The target is a YdhG-like domain-containing protein from Listeria, and the binder is an antibody Fv.

Target sequence: MVETVDQYIACLETEEQHKWTMTFVAFMRENYPDFEEKISYQIPTFKFGQQYIAFSNAKTHFSVHTLDFELVLEMKNRLPRAKFGKGCVKMKFEDDDAIPELFKFCREIVVRNQIGM

Starting design: VH: QVQLQQSGPRLVRPSQTLSLTCAISGDSISPNDRLWSWIRQSPSRGLEWLGRTGTEGILYNDYAVSVKSRITVNPDTSRNQFTLQLNSVTPEDTALYYCARSKFVKATSLRGYFAYWGQGTLVTVSS VL: QSALTQPASVSGSPGQSITISCTGTSSDLDEDDAVNWYQQHPDKAPKVLLYEDSKRASGVSSRFSGSKSGNTASLTISGLQAEDQADYHCSSLMDDDYEVFGGGTKLTVL

The site includes the target's Y41–Q42 loop, a helix bearing Y8, and the stretch from A58 to H61. Binder residues are marked heavy or light, and all others belong to the target. Numbering is sequential along each chain. The structures here are computed, so every effect on binding is a prediction rather than a measurement.

## Trial 1: Both chains at once

Heavy Y60 rests on target Y41 and heavy T108 on Y8, while light D32 hydrogen-bonds to K59, T60 and H61, and light D95 grazes K90. If heavy Y60S and T108V and light D32G and D95E were made, would binding suffer?

Yes, predicted binding suffers greatly. No reliable pose emerges, so new contacts cannot be read. Removing the light aspartate's hydrogen bonds is a plausible cause, but it is not isolated.

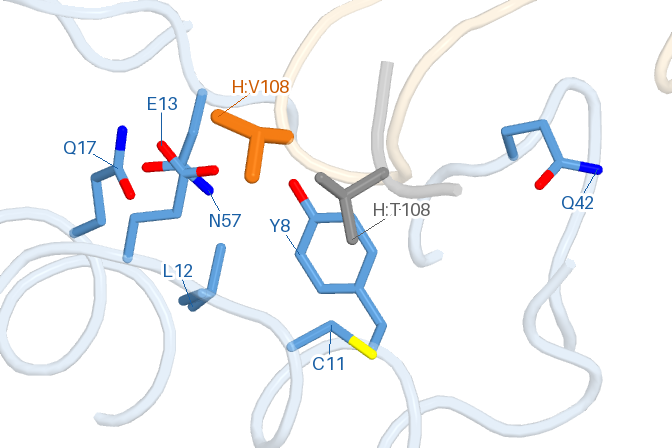
Heavy T108V near target Y8, C11 and N57, with the old side chain gray, the new one orange and target residues blue. Each close-up shows one of several predicted models, with close polar atoms joined by dashes; a bond that most other predictions lack is treated as absent in the text.

## Trial 2: Heavy position 33

Heavy D33 only brushes target Y41. We need a binder at least as good as the running best, still the starting design. Does heavy D33N clear that bar?

Yes, it is predicted to surpass it, and is carried forward. The asparagine settles against target M1, whose nonpolar side chain may prefer a neutral neighbor.

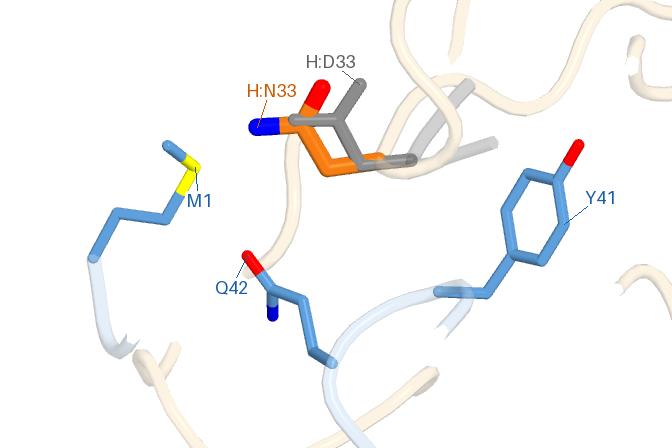
Heavy D33N with target M1, Y41 and Q42.

## Trial 3: Branched side chains

Heavy I58 skims target Y41 and Y52, and heavy T108 lies against Y8 and C11. With heavy I58V and T108I, does the binder become less sticky?

Yes, less sticky in the model. The valine meets Y52, but the isoleucine leaves Y8 and C11, scarcely reaching Q17 and N57. Heavy S109 and L110 also lose contacts with target Q42 and Y41, suggesting that the added bulk unsettles CDR-H3, though either substitution could be responsible.

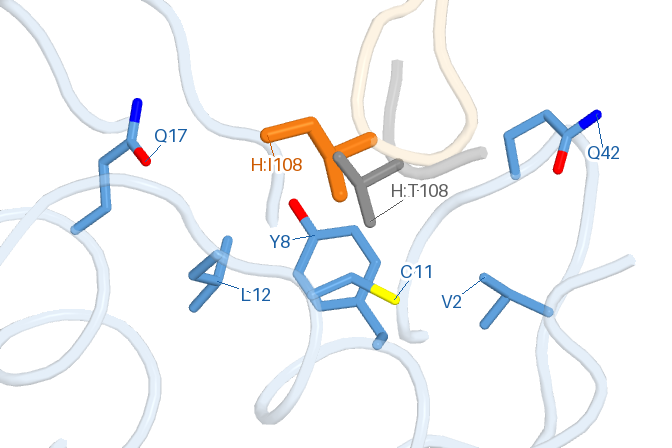
Heavy T108I with target Y8, C11 and Q17.

## Trial 4: Proline alone

Heavy T108P replaces that same threonine beside target Y8 and C11. Does it leave binding better or worse than the running best?

Worse, by prediction. Proline contacts Y8 and makes backbone hydrogen bonds to Y8 and N57. However, heavy K106 loses its hydrogen bond to Q42 and heavy L110 leaves Y41, which may outweigh the local gains.

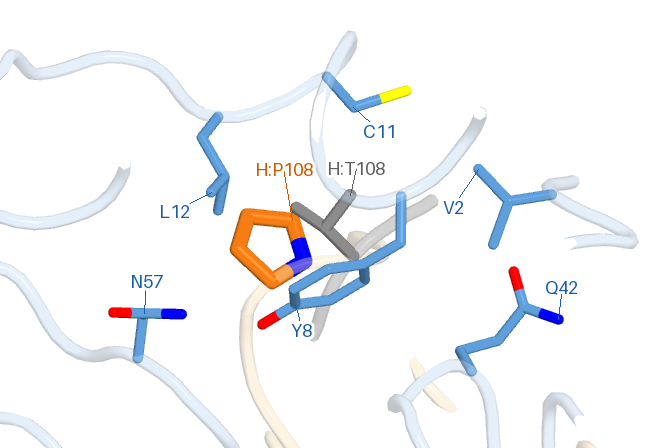
Heavy T108P with target Y8, Q42 and N57.

## Trial 5: Proline and a shorter acid

Heavy E56 forms a salt bridge with target K38 and a backbone hydrogen bond to Y41. Pair heavy E56D with heavy T108P, again beside Y8 and C11. Does this variant bind more tightly than the running best?

No, it is expected to bind less tightly. The aspartate keeps K38 and engages S40, Y41 and K47, while proline meets Y8, L12 and N57. The cost may lie elsewhere: heavy N32 loses its backbone bond with Y41, heavy N33 leaves M1, and heavy L59 leaves Y52.

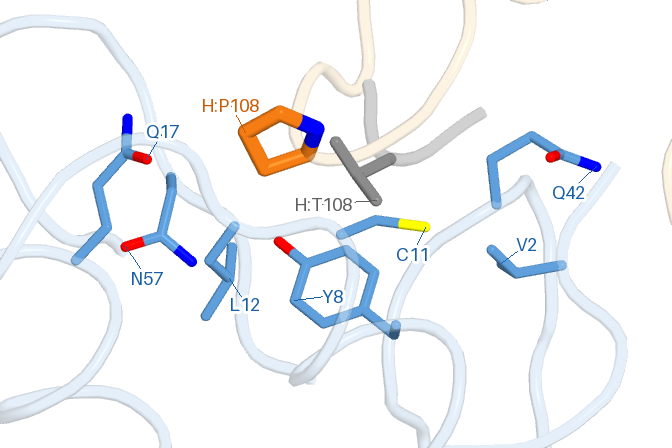
Heavy T108P with target Y8, L12 and N57.

## Trial 6: Proline and new charges

Heavy N32 hydrogen-bonds to the backbone of target I39 and Y41, and heavy T108 touches Y8 and C11. Heavy Y60 and light A34 currently have no stable partner. If heavy N32D, Y60R and T108P and light A34Y were made, would binding suffer?

No, predicted binding improves, and all four are kept. Heavy D32 forms a salt bridge with K38 and hydrogen bonds to S40 and Y41. Heavy R60 leans on L67, heavy P108 bonds through its backbone to Y8 and N57, and light Y34 grazes K59. Since proline alone was unfavorable, its companions probably matter, perhaps especially the new charge pair.

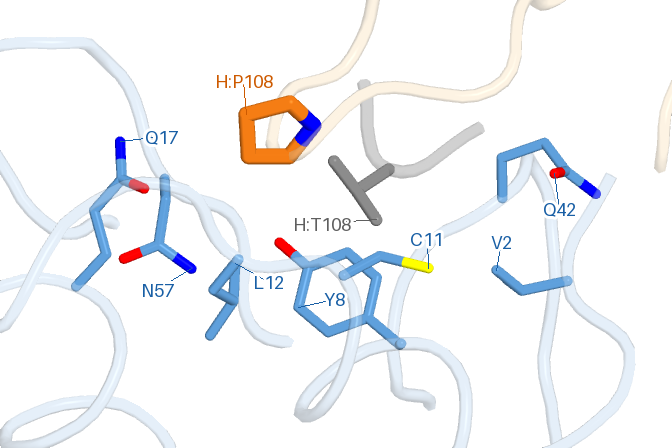
Heavy T108P with target Y8, C11 and N57.

## Trial 7: The acids beside K38

Heavy D32 and E56 both pair with target K38; the former also bonds to S40 and Y41, the latter to Y41, K47 and Y52. Does a variant with heavy D32N and E56D at least match the running best?

No, it falls short in the prediction. Heavy N32 retains only a faint touch on Y41. Heavy D56 holds K38 and gains S40, but gives up the K47 salt bridge and the Y52 hydrogen bond. Lost charge, shorter reach or both could explain this.

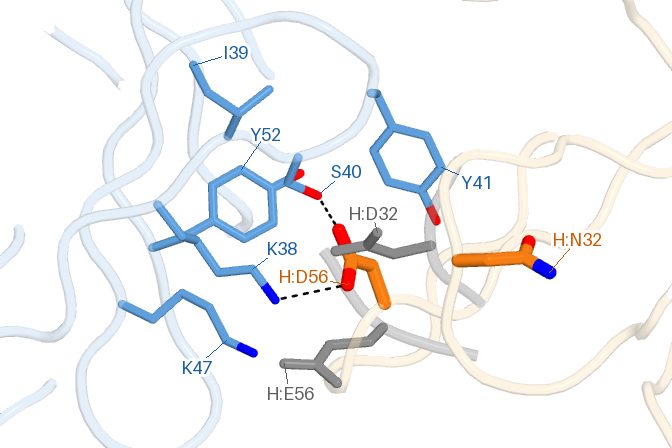
Heavy E56D and D32N with target K38, S40, Y41 and K47.

## Trial 8: Heavy position 106

Heavy K106 now lies against target M1. With heavy K106G, does the binder become less sticky?

No, it is predicted to become stickier, and glycine stays. It hardly reaches Q42, so contacts do not explain the gain. Glycine's backbone freedom might ease the loop near heavy P108.

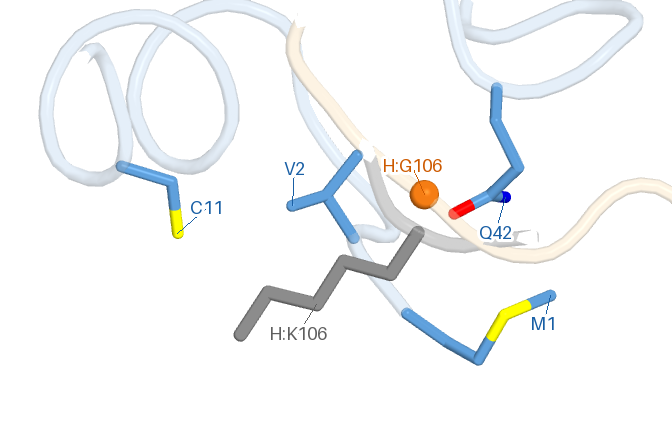
Heavy K106G with target M1, V2 and Q42.

## Trial 9: Light position 33

Light D33 has no lasting contact with the target. Does light D33T leave binding better or worse?

Neither: computed binding looks about equal, and the running best stands. Threonine finds no partner either. Light D95 gains hydrogen bonds to H61 and S63 while light D96 and heavy E56 lose salt bridges, changes that may cancel.

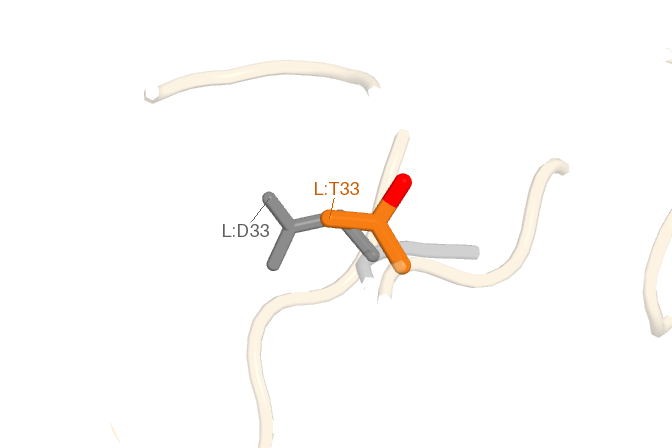
Light D33T, with no target residue close enough to draw.

## Trial 10: Backbone freedom

Neither heavy P31 nor heavy G54 steadily touches the target. Does the variant with heavy P31G and G54A bind more tightly than the running best?

Yes, more tightly in the model, and both are carried forward. Glycine makes no steady contact and alanine just brushes Y41, so the effect is probably indirect, through loop shape. Heavy R34 gains a backbone bond to Y41, heavy I58 reaches T66 and heavy V105 meets M1, although heavy E56 loses its links to Y41 and K47.

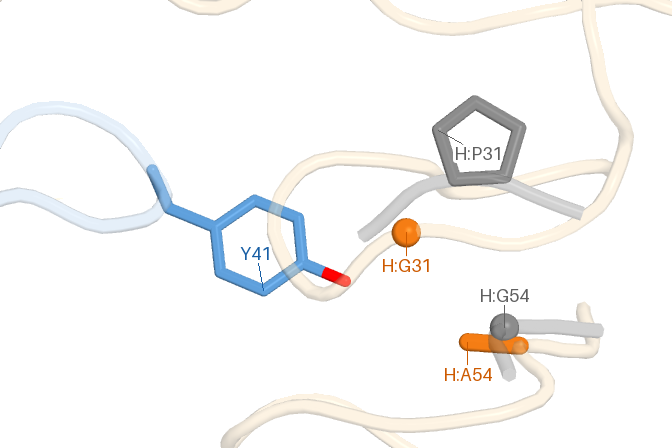
Heavy G54A and P31G with target Y41.

## Trial 11: Heavy position 105

Heavy V105 sits against target M1. If heavy V105N were made, would binding suffer?

No, it is expected to hold steady, and valine is retained. Asparagine touches M1 too, suggesting that this contact does not require a hydrophobic side chain.

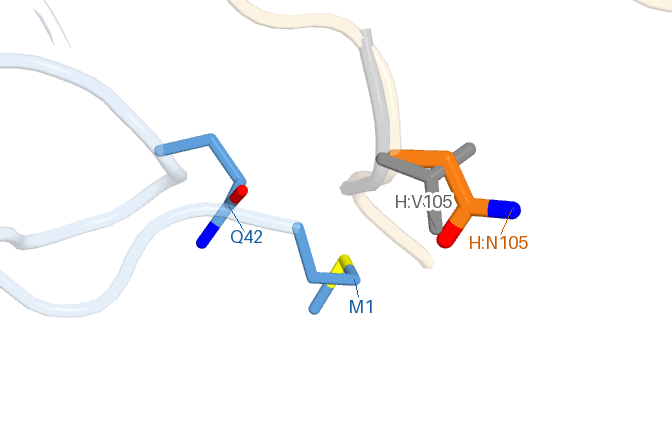
Heavy V105N with target M1 and Q42.

## Trial 12: Polar replacements

Heavy D32 engages target K38 and S40, and heavy L110 nestles against Y41 and I43. Light D95 skims G85 and K90, and light D97 bonds to the K86 backbone. Do heavy D32S and L110Q with light D95E and D97Q meet the standard of the running best?

No, the variant is predicted to fall short. Serine loses the salt bridge, and heavy Q110 trades Y41 for S56. Light E95 only grazes G85, and light Q97 touches K86 without the hydrogen bond. Weaker charge pairing and poorer hydrophobic packing may both contribute.

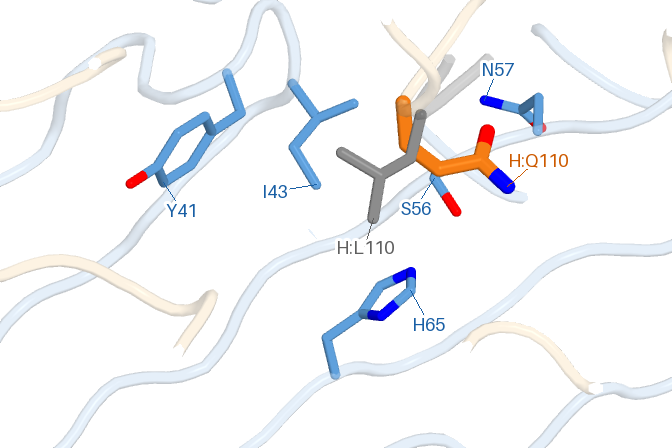
Heavy L110Q with target Y41, I43 and S56.

## Trial 13: Heavy position 60

Heavy R60 rests on target L67. Is binding better or worse with heavy R60Y, which restores the starting residue?

Neither, as modeled, so arginine remains. Tyrosine contacts F69 and K86 and bonds to the G87 backbone, while heavy N61 and D62 lose their hold on K86. This looks like an even trade.

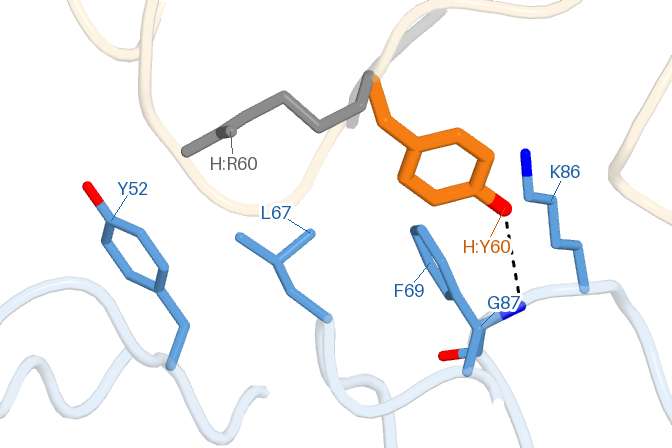
Heavy R60Y with target L67, F69, K86 and G87.

## Trial 14: Light position 31

Light E31 lies against target T60. Does light E31D bind more tightly than the running best?

No, about as tightly by prediction, and glutamate is kept. The shorter acid leaves T60 and merely brushes K59, so this particular contact probably contributes little.

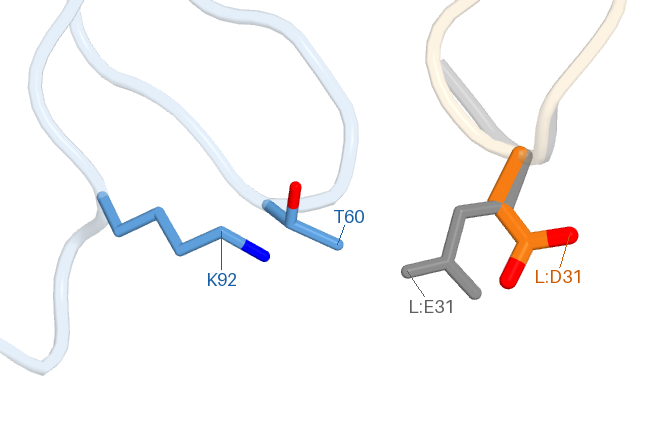
Light E31D with target T60 and K92.

## Trial 15: Across the interface

Heavy D32 pairs with target K38, heavy G57 bonds to Y52, heavy P108 engages Y8, L12 and N57, and light D96 touches C88 and pairs with K90. With heavy D32I, G57K and P108T and light D96G, does the binder become less sticky?

Yes, far less sticky in the prediction. The pose shifts, threonine only grazes Q17 and N57, and the other new residues make no stable contact. Losing salt bridges and backbone bonds together probably leaves the binder poorly anchored.

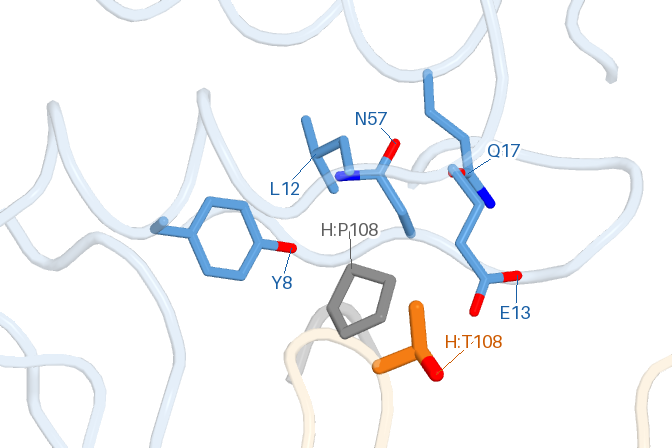
Heavy P108T with target Y8, L12, Q17 and N57.

## Trial 16: Proline in CDR-H2

Heavy G57 bonds through its backbone to target Y52, and light E31 touches T60. If heavy G57P and light E31D were made, would binding suffer?

Yes, predicted binding suffers. Proline contacts S40, Y41, K47 and Y52, but the Y52 hydrogen bond disappears and heavy D32 releases K38 and S40. Because light E31D was neutral alone, the likelier cause is proline, which restricts the backbone and lacks an amide hydrogen.

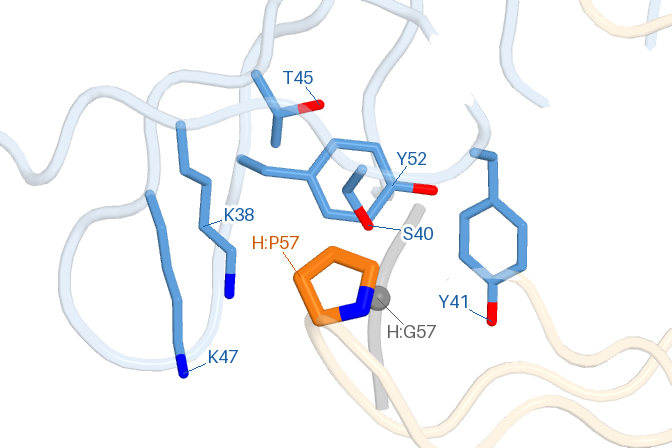
Heavy G57P with target K38, S40, Y41 and Y52.

## What this target wants

The overall best comes from trial 10 and is predicted to bind far better than the start. It carries heavy P31G, N32D, D33N, G54A, Y60R, K106G and T108P, and light A34Y.

Final design: VH: QVQLQQSGPRLVRPSQTLSLTCAISGDSISGDNRLWSWIRQSPSRGLEWLGRTATEGILRNDYAVSVKSRITVNPDTSRNQFTLQLNSVTPEDTALYYCARSKFVGAPSLRGYFAYWGQGTLVTVSS VL: QSALTQPASVSGSPGQSITISCTGTSSDLDEDDYVNWYQQHPDKAPKVLLYEDSKRASGVSSRFSGSKSGNTASLTISGLQAEDQADYHCSSLMDDDYEVFGGGTKLTVL

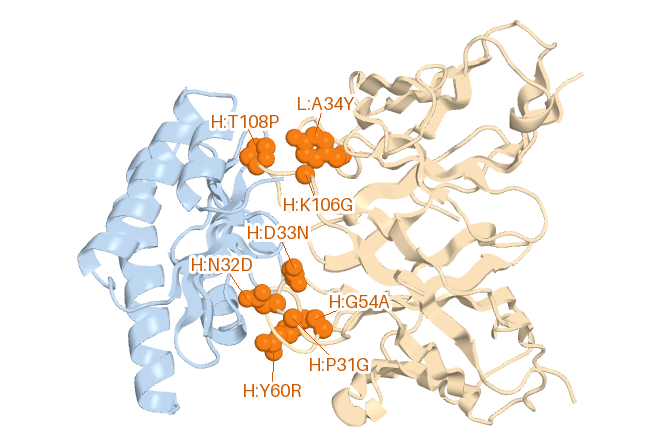
The final complex, with the target pale blue, the binder pale orange and side chains that differ from the start as orange spheres.

The predictions favor acids facing the target's lysines and polar loops: heavy D32 at K38, heavy D62 and light D97 at K86, light D96 at K90, and light D32 at K59 to H61. They also favor hydrophobic cover for target Y41 from heavy I58, L59, F104 and L110. These preferences rest on modeled contacts and combined substitutions rather than isolated tests.

Single substitutions support asparagine at heavy 33 and glycine at heavy 106, while heavy 60 and 105 and light 31 and 33 tolerate the alternatives tried. Proline at heavy 108 fits target Y8 and N57, but is favored only alongside other changes. The predictions argue against stripping the anchoring acids, and probably against proline at heavy 57 or isoleucine at heavy 108. Above all, they favor designs whose new contacts do not cost the neighboring loops their grip.